Scientist: What surface does this 72-residue minibinder cover on its target, 2-amino-4-hydroxy-6-hydroxymethyldihydropteridine diphosphokinase from Effusibacillus?

Target sequence: MTDRGSQLDDAATSPIFVSMGSNLGEREAYLASALHSLSLRGISVLEQSPVYETKAVGIEDQPDFLNMVIRVQTDLAPHNLLKNLLQIEAEHGRVRDLKWGPRTLDLDLLFYGKLVEQSDDLILPHPHMHDRAFVLLPLQDLAPDWVHPLLGKTVREMVADVSGKGGVRRWEKPLANGCAPTES

Starting binder: MAEDHIIFEMMDFFDRYEEEVIELDPDDEEEMREFFEEFVEEVREEYEDVDKEYMWRLFLRAVRMFMKRYFQ

Colleague: Mostly loops and strands, where hydrophobic patches lie among histidines and acidic side chains. The binder meets them with its first and third helices and its C-terminal tail. All the structures and binding effects we discuss are computed predictions, not experimental findings.

Scientist: Let's compare each step with the best design so far, the reference. The first mutation is Q72W, at the tail's end, where glutamine rests against the target's Arg103. Does it improve complementarity?

Colleague: No, predicted binding is about unchanged, so Gln72 stays. Tryptophan lies against the target's Phe65, Asp106 and Phe134 instead, apparently an even trade.

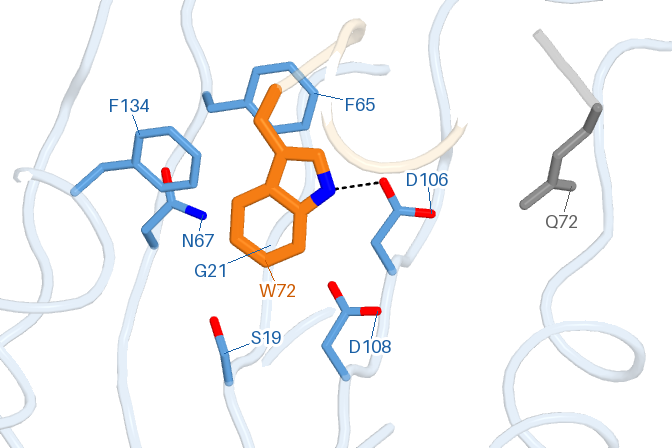
Q72W, with the old binder laid onto the new pose, shows the old side chain in gray, the new in orange and target residues, including Phe65, Asp106 and Phe134, in blue. Dashes in these pictures mark polar contacts in a single prediction; the text counts only contacts that most of the models share.

Scientist: The binder's Met65, in helix 3, sits against the target's Ile123, His126 and Pro127. Would M65Y make the binder better?

Colleague: Probably, yes, and it becomes the reference. Tyrosine keeps those contacts and adds a hydrogen bond to the backbone of Ile123, which may fix the ring in place. Elsewhere, the binder's Ile22 settles against the target's Trp100.

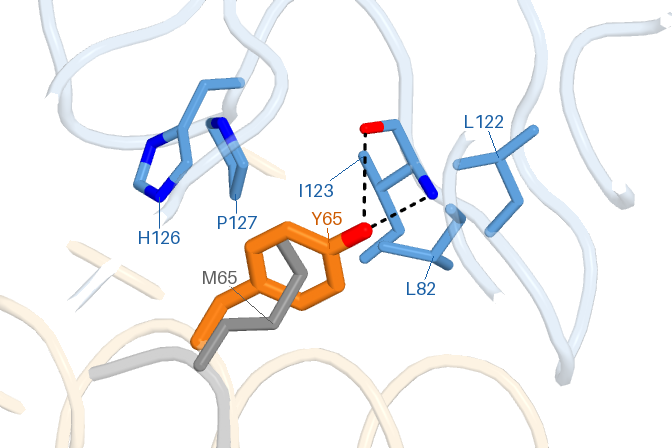
M65Y beside target residues Ile123, His126 and Pro127.

Scientist: Next door, the binder's Phe66 touches the target's His128 and has a backbone hydrogen bond with its Arg132. What's the verdict on F66V?

Colleague: Unfavourable, with much weaker predicted binding. The binder no longer has a reliable position on the target. Valine is probably too short to replace the ring, and its branching suits a helix poorly.

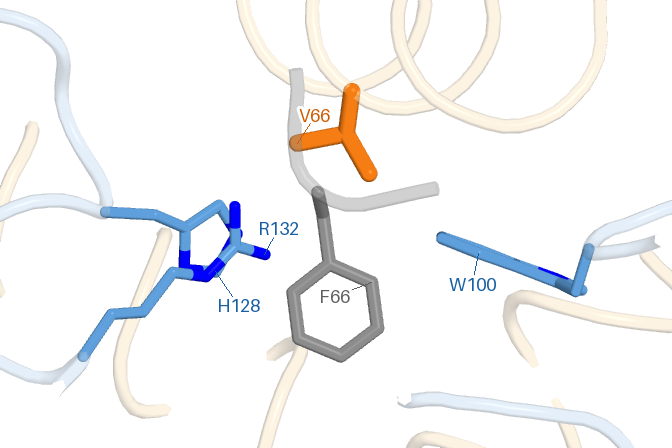
F66V with target residues Trp100, His128 and Arg132.

Scientist: Y65F removes the hydroxyl from the binder's Tyr65, which hydrogen-bonds to the target's Ile123. Suppose I claim it beats the reference. Agree or disagree?

Colleague: Disagree; it's predicted to bind far worse, with no convincing placement. Since the ring remains, the hydroxyl and its hydrogen bond look like the important part.

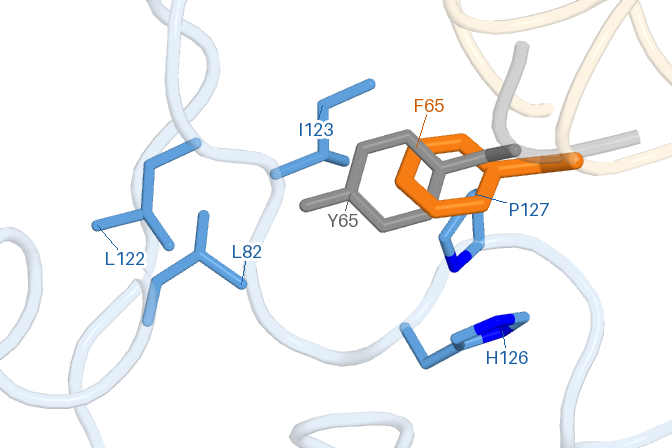
Y65F near target residues Ile123, His126 and Pro127.

Scientist: Does Y65E improve the fit, putting glutamate where that tyrosine meets the target's Ile123, His126 and Pro127?

Colleague: No, modelled binding worsens greatly, and no dependable pose emerges. Charged glutamate can't donate a hydrogen bond to a backbone carbonyl as tyrosine can, and burying its charge is probably costly.

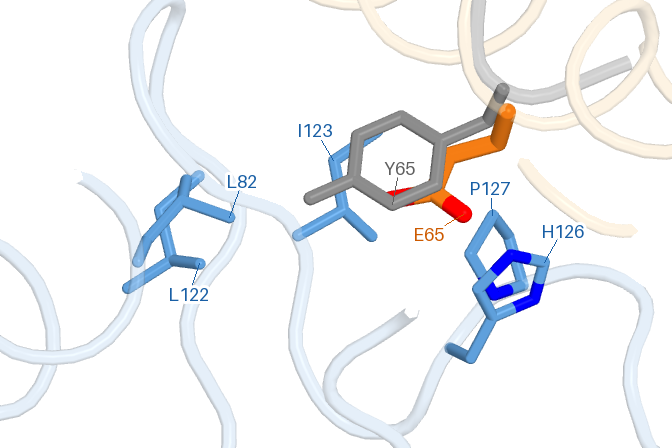
Y65E laid onto the earlier pose, with target residues Ile123, His126 and Pro127.

Scientist: In helix 1, the binder's Met11 leans on the target's Pro127 and His128. Would M11L be an improvement?

Colleague: Probably not; it looks far worse, and the docking becomes uncertain. Leucine is also hydrophobic, but its branched shape may not fit where slender, flexible methionine does.

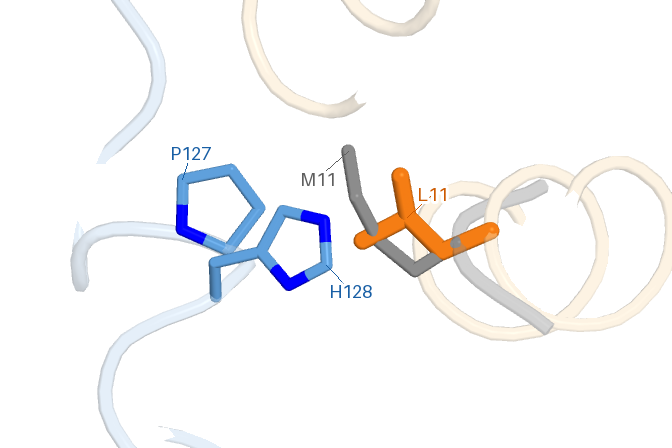
M11L beside target residues Pro127 and His128.

Scientist: Near that helix's end, Ile22 touches the target's Trp100 and makes backbone hydrogen bonds with it and Lys99. What's the verdict on I22R?

Colleague: Unfavourable: expected binding is much weaker, with no clear pose. Arginine may lose the compact hydrophobic contact while bringing positive charge near the target's Lys99.

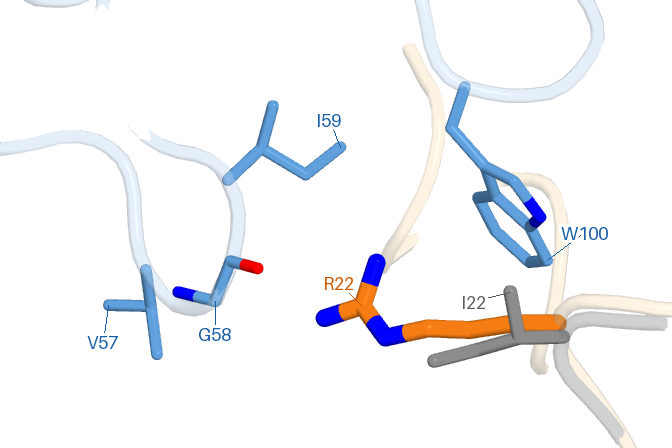
I22R laid onto the earlier pose, with target residues Val57, Ile59 and Trp100.

Scientist: The binder's neighbouring Glu23 has a backbone hydrogen bond with the target's Lys99. My claim is that E23Y binds better. Do you agree?

Colleague: I disagree; it's predicted to be about equal, so Glu23 stays. Tyrosine finds no lasting partner. The binder's Asp25 gains a salt bridge to target Lys99, and its Tyr54 a hydrogen bond to the backbone of target Gln118. But binder Asp15 loses its hydrogen bond to target His128, and binder Ile22 its packing against target Trp100. These changes may cancel.

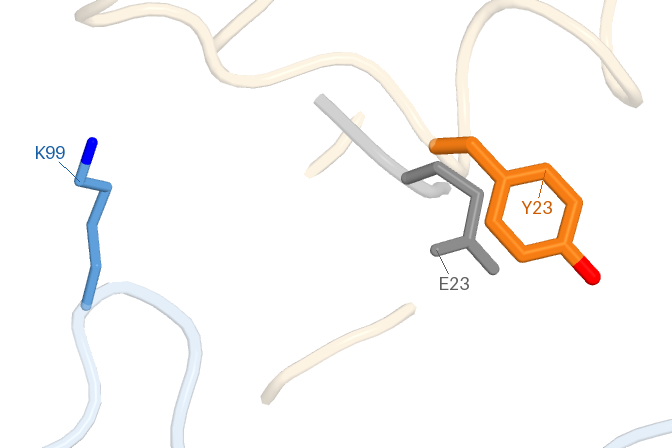
E23Y with the target's Lys99.

Scientist: The binder's Arg57, in helix 3, forms a salt bridge with the target's Asp120. Does R57D improve complementarity?

Colleague: No, predicted binding worsens. Aspartate makes no stable contact, probably because two negative charges now face each other. A new salt bridge between binder Asp15 and target Arg132 apparently doesn't compensate.

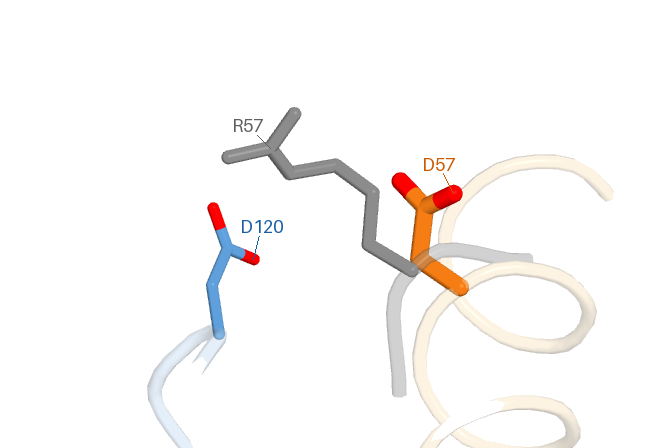
R57D with the target's Asp120.

Scientist: Back in helix 1, the binder's Phe8 nestles among the target's His130, His148, Leu150 and Leu151. Would F8M help?

Colleague: Probably not; it looks much worse, without a trustworthy bound arrangement. That patch seems to need a broad, rigid ring, which a flexible hydrophobic chain can't imitate.

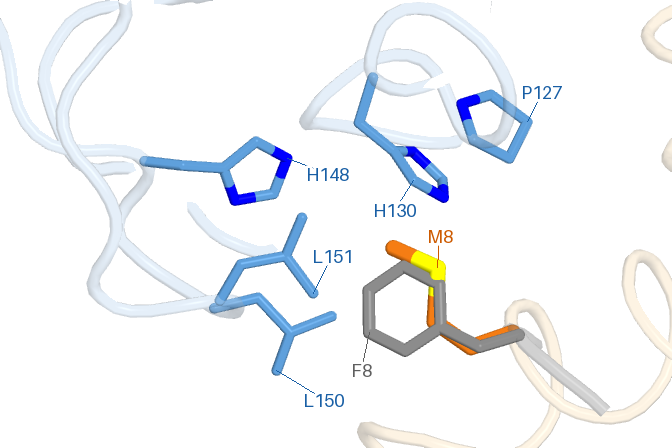
F8M among target residues His130, His148, Leu150 and Leu151.

Scientist: In the binder's tail, Phe71 only grazes the target's Trp100. What's the verdict on F71G?

Colleague: Favourable: predicted binding improves greatly, and this is the new reference. Gly71 makes a backbone-to-backbone hydrogen bond with the target's Val57. The binder's Arg69 also gains a hydrogen bond to target Asn67 and a salt bridge with target Asp106. Glycine allows backbone angles that other residues resist, which probably lets the tail settle in.

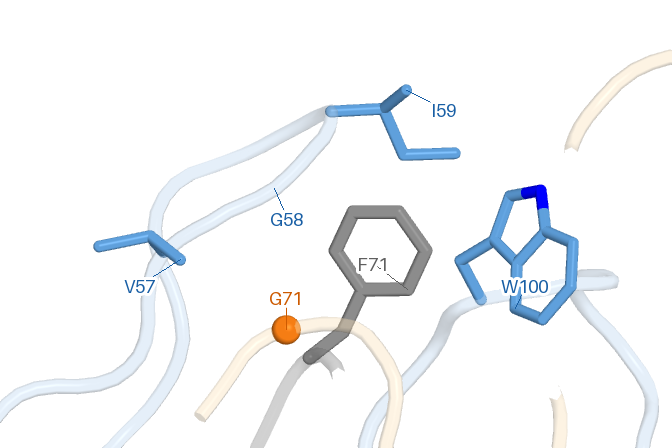
F71G near target residues Val57, Gly58, Ile59 and Trp100.

Scientist: F66W enlarges the helix 3 ring that rests on the target's His128. I claim it's a better binder. Agree or disagree?

Colleague: Agree, it's predicted to bind better, and it's carried forward. Tryptophan touches the same histidine, so the contacts alone don't explain the gain. A broader aromatic face may cover it better, which would also fit valine's poor showing.

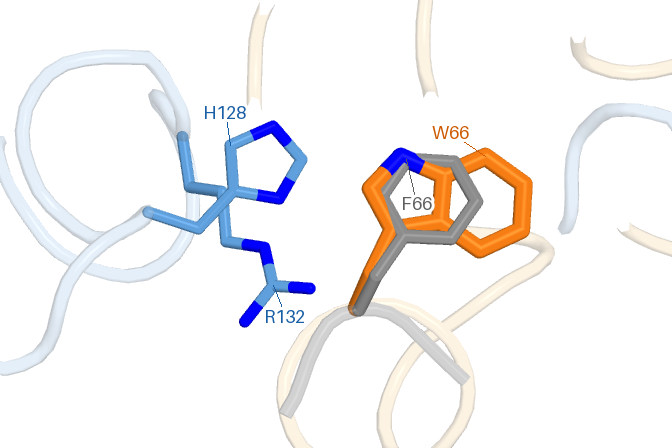
F66W beside target residues His128 and Arg132.

Scientist: Y65M restores the original methionine where tyrosine meets the target's Ile123, His126 and Pro127. Does it improve the interface now?

Colleague: No, computed binding worsens sharply, and the placement becomes unreliable. Methionine does hold a pose in the starting design, so context may matter, but tyrosine wins in both settings, plausibly through its hydrogen bond.

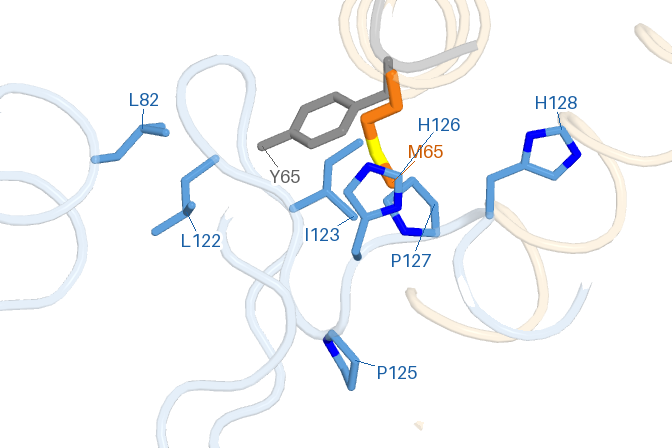
Y65M laid onto the earlier pose, with target residues Ile123, His126 and Pro127.

Scientist: The binder's Arg69 ends helix 3. On the target, it forms salt bridges with Asp106 and Asp108, hydrogen-bonds to Ser19 and Asn67, and touches Phe134. Would R69S make the binder better?

Colleague: Probably not; it looks unchanged, and Arg69 stays. Serine just brushes the target's Arg103 and His128. Binder Tyr70 gains a hydrogen bond to the backbone of target Ile59, while binder Ile22 loses its bond to target Lys99. The contacts don't explain the tie; perhaps arginine's bonds only repay the cost of shedding water.

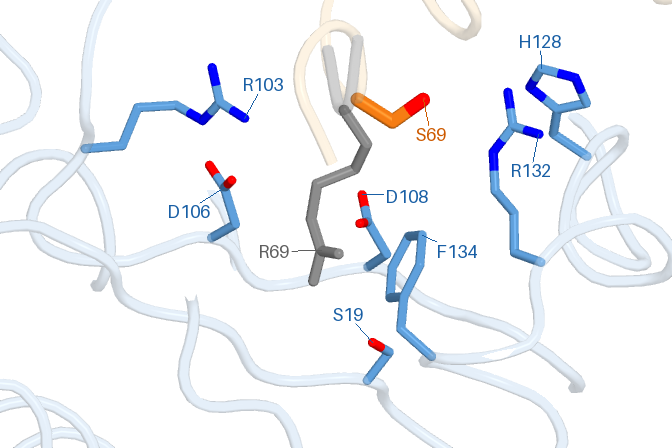
R69S with target residues including Arg103, Asp106, Asp108 and His128.

Scientist: Early in helix 1, the binder's His5 touches the target's Leu150 and hydrogen-bonds to its backbone. What's the verdict on H5F?

Colleague: Neutral. Predicted binding is about the same, so His5 remains. Phenylalanine keeps the packing without the hydrogen bond, and its greater hydrophobicity may make up the difference.

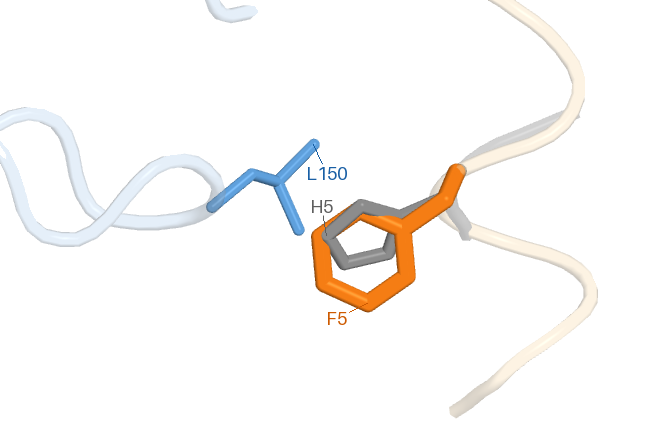
H5F beside the target's Leu150.

Scientist: I22V shortens the helix 1 side chain that lies against the target's Trp100. Say I claim it beats the reference. Would you agree?

Colleague: I'd disagree; it's modelled as about equal and isn't kept. Valine preserves that contact and the backbone hydrogen bonds with the target's Lys99 and Trp100. Taken with the arginine result, this suggests a compact hydrophobic residue suffices.

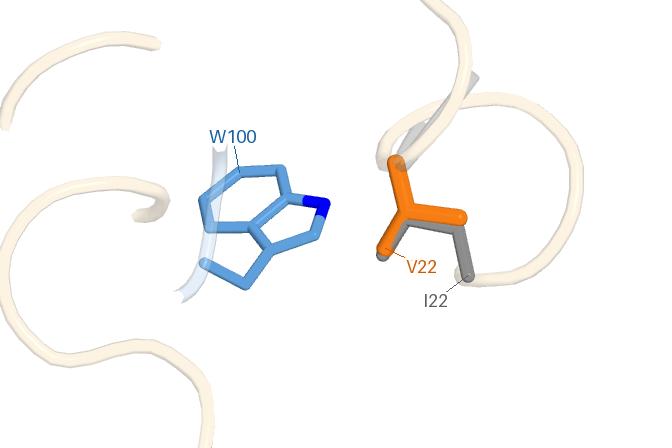
I22V beside the target's Trp100.

Scientist: Met1, at the binder's N-terminus, has no persistent contact with the target. Does M1S improve complementarity?

Colleague: No, predicted binding is far worse, with no well-defined pose. The contacts offer no explanation. An effect on the start of helix 1 is possible, but that's speculation.

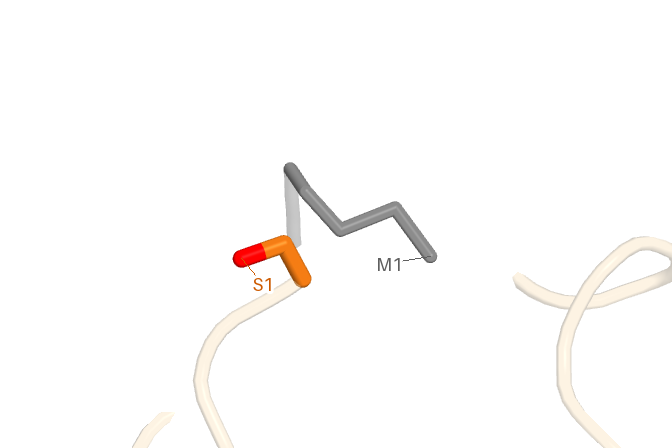
M1S laid onto the earlier pose, with no target residue close enough to draw.

Scientist: R57E puts glutamate in place of the helix 3 arginine that pairs with the target's Asp120. Would that make the binder better?

Colleague: Probably not; it looks far worse. Glutamate finds no steady partner, and the pose shifts. Among other changes, the target's Pro127 loses binder Ile7 and meets binder Phe8, and binder Ile22 loses its backbone hydrogen bond with target Trp100. As with aspartate, swapping attraction for repulsion is the likely cause.

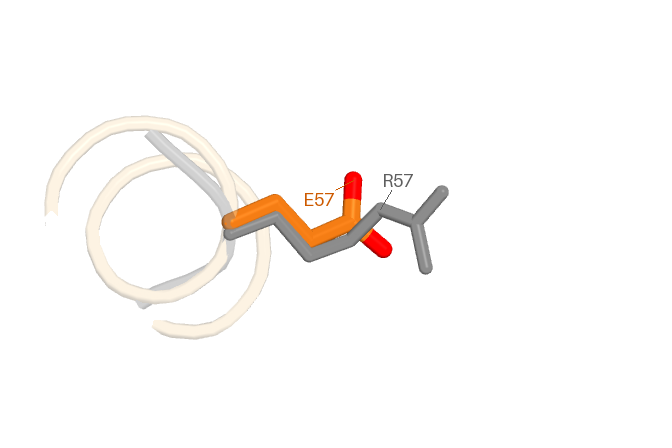
R57E, with the old binder laid onto the new pose and no target residue close enough to draw.

Scientist: Which design comes out best overall?

Colleague: M65Y+F66W+F71G, which is predicted to bind far better than the start, with a confidently modelled interface.

Final binder: MAEDHIIFEMMDFFDRYEEEVIELDPDDEEEMREFFEEFVEEVREEYEDVDKEYMWRLFLRAVRYWMKRYGQ

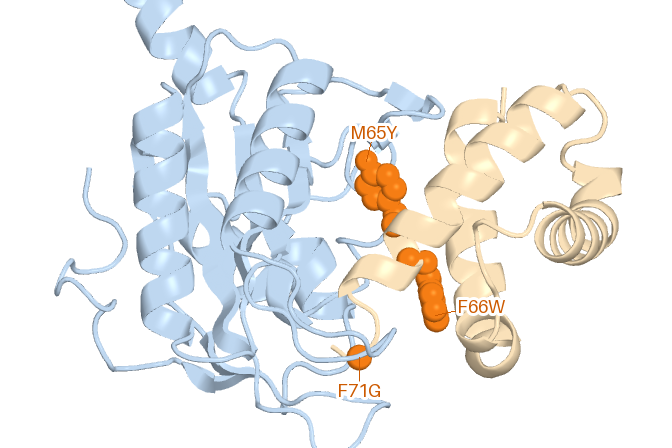
The whole final complex, with the target pale blue, the binder pale orange and the side chains changed by M65Y+F66W+F71G as orange spheres.

Scientist: So what does this target want from a binder?

Colleague: The predictions favor aromatic anchors on binder helix 3: tyrosine at 65, able to pack and to hydrogen-bond to the backbone of target Ile123, and a large ring at 66 against target His128. They also favor a positive charge at 57, opposite target Asp120, and glycine at 71, where the tail's backbone pairs with target Val57.

On helix 1, they favor phenylalanine at 8 for the patch around target His130 and Leu150, methionine at 11 against target Pro127 and His128, and isoleucine or valine at 22 beside target Trp100. Binder positions 5, 23, 69 and 72 tolerate the substitutions tried, without a clear gain.

They argue against acidic residues at 57 or 65, losing the hydroxyl at 65, shrinking 66, or putting arginine at 22. Swapping one hydrophobic residue for another can be costly at 8 and 11, where shape seems to matter, and Met1 looks worth keeping although its role is unexplained.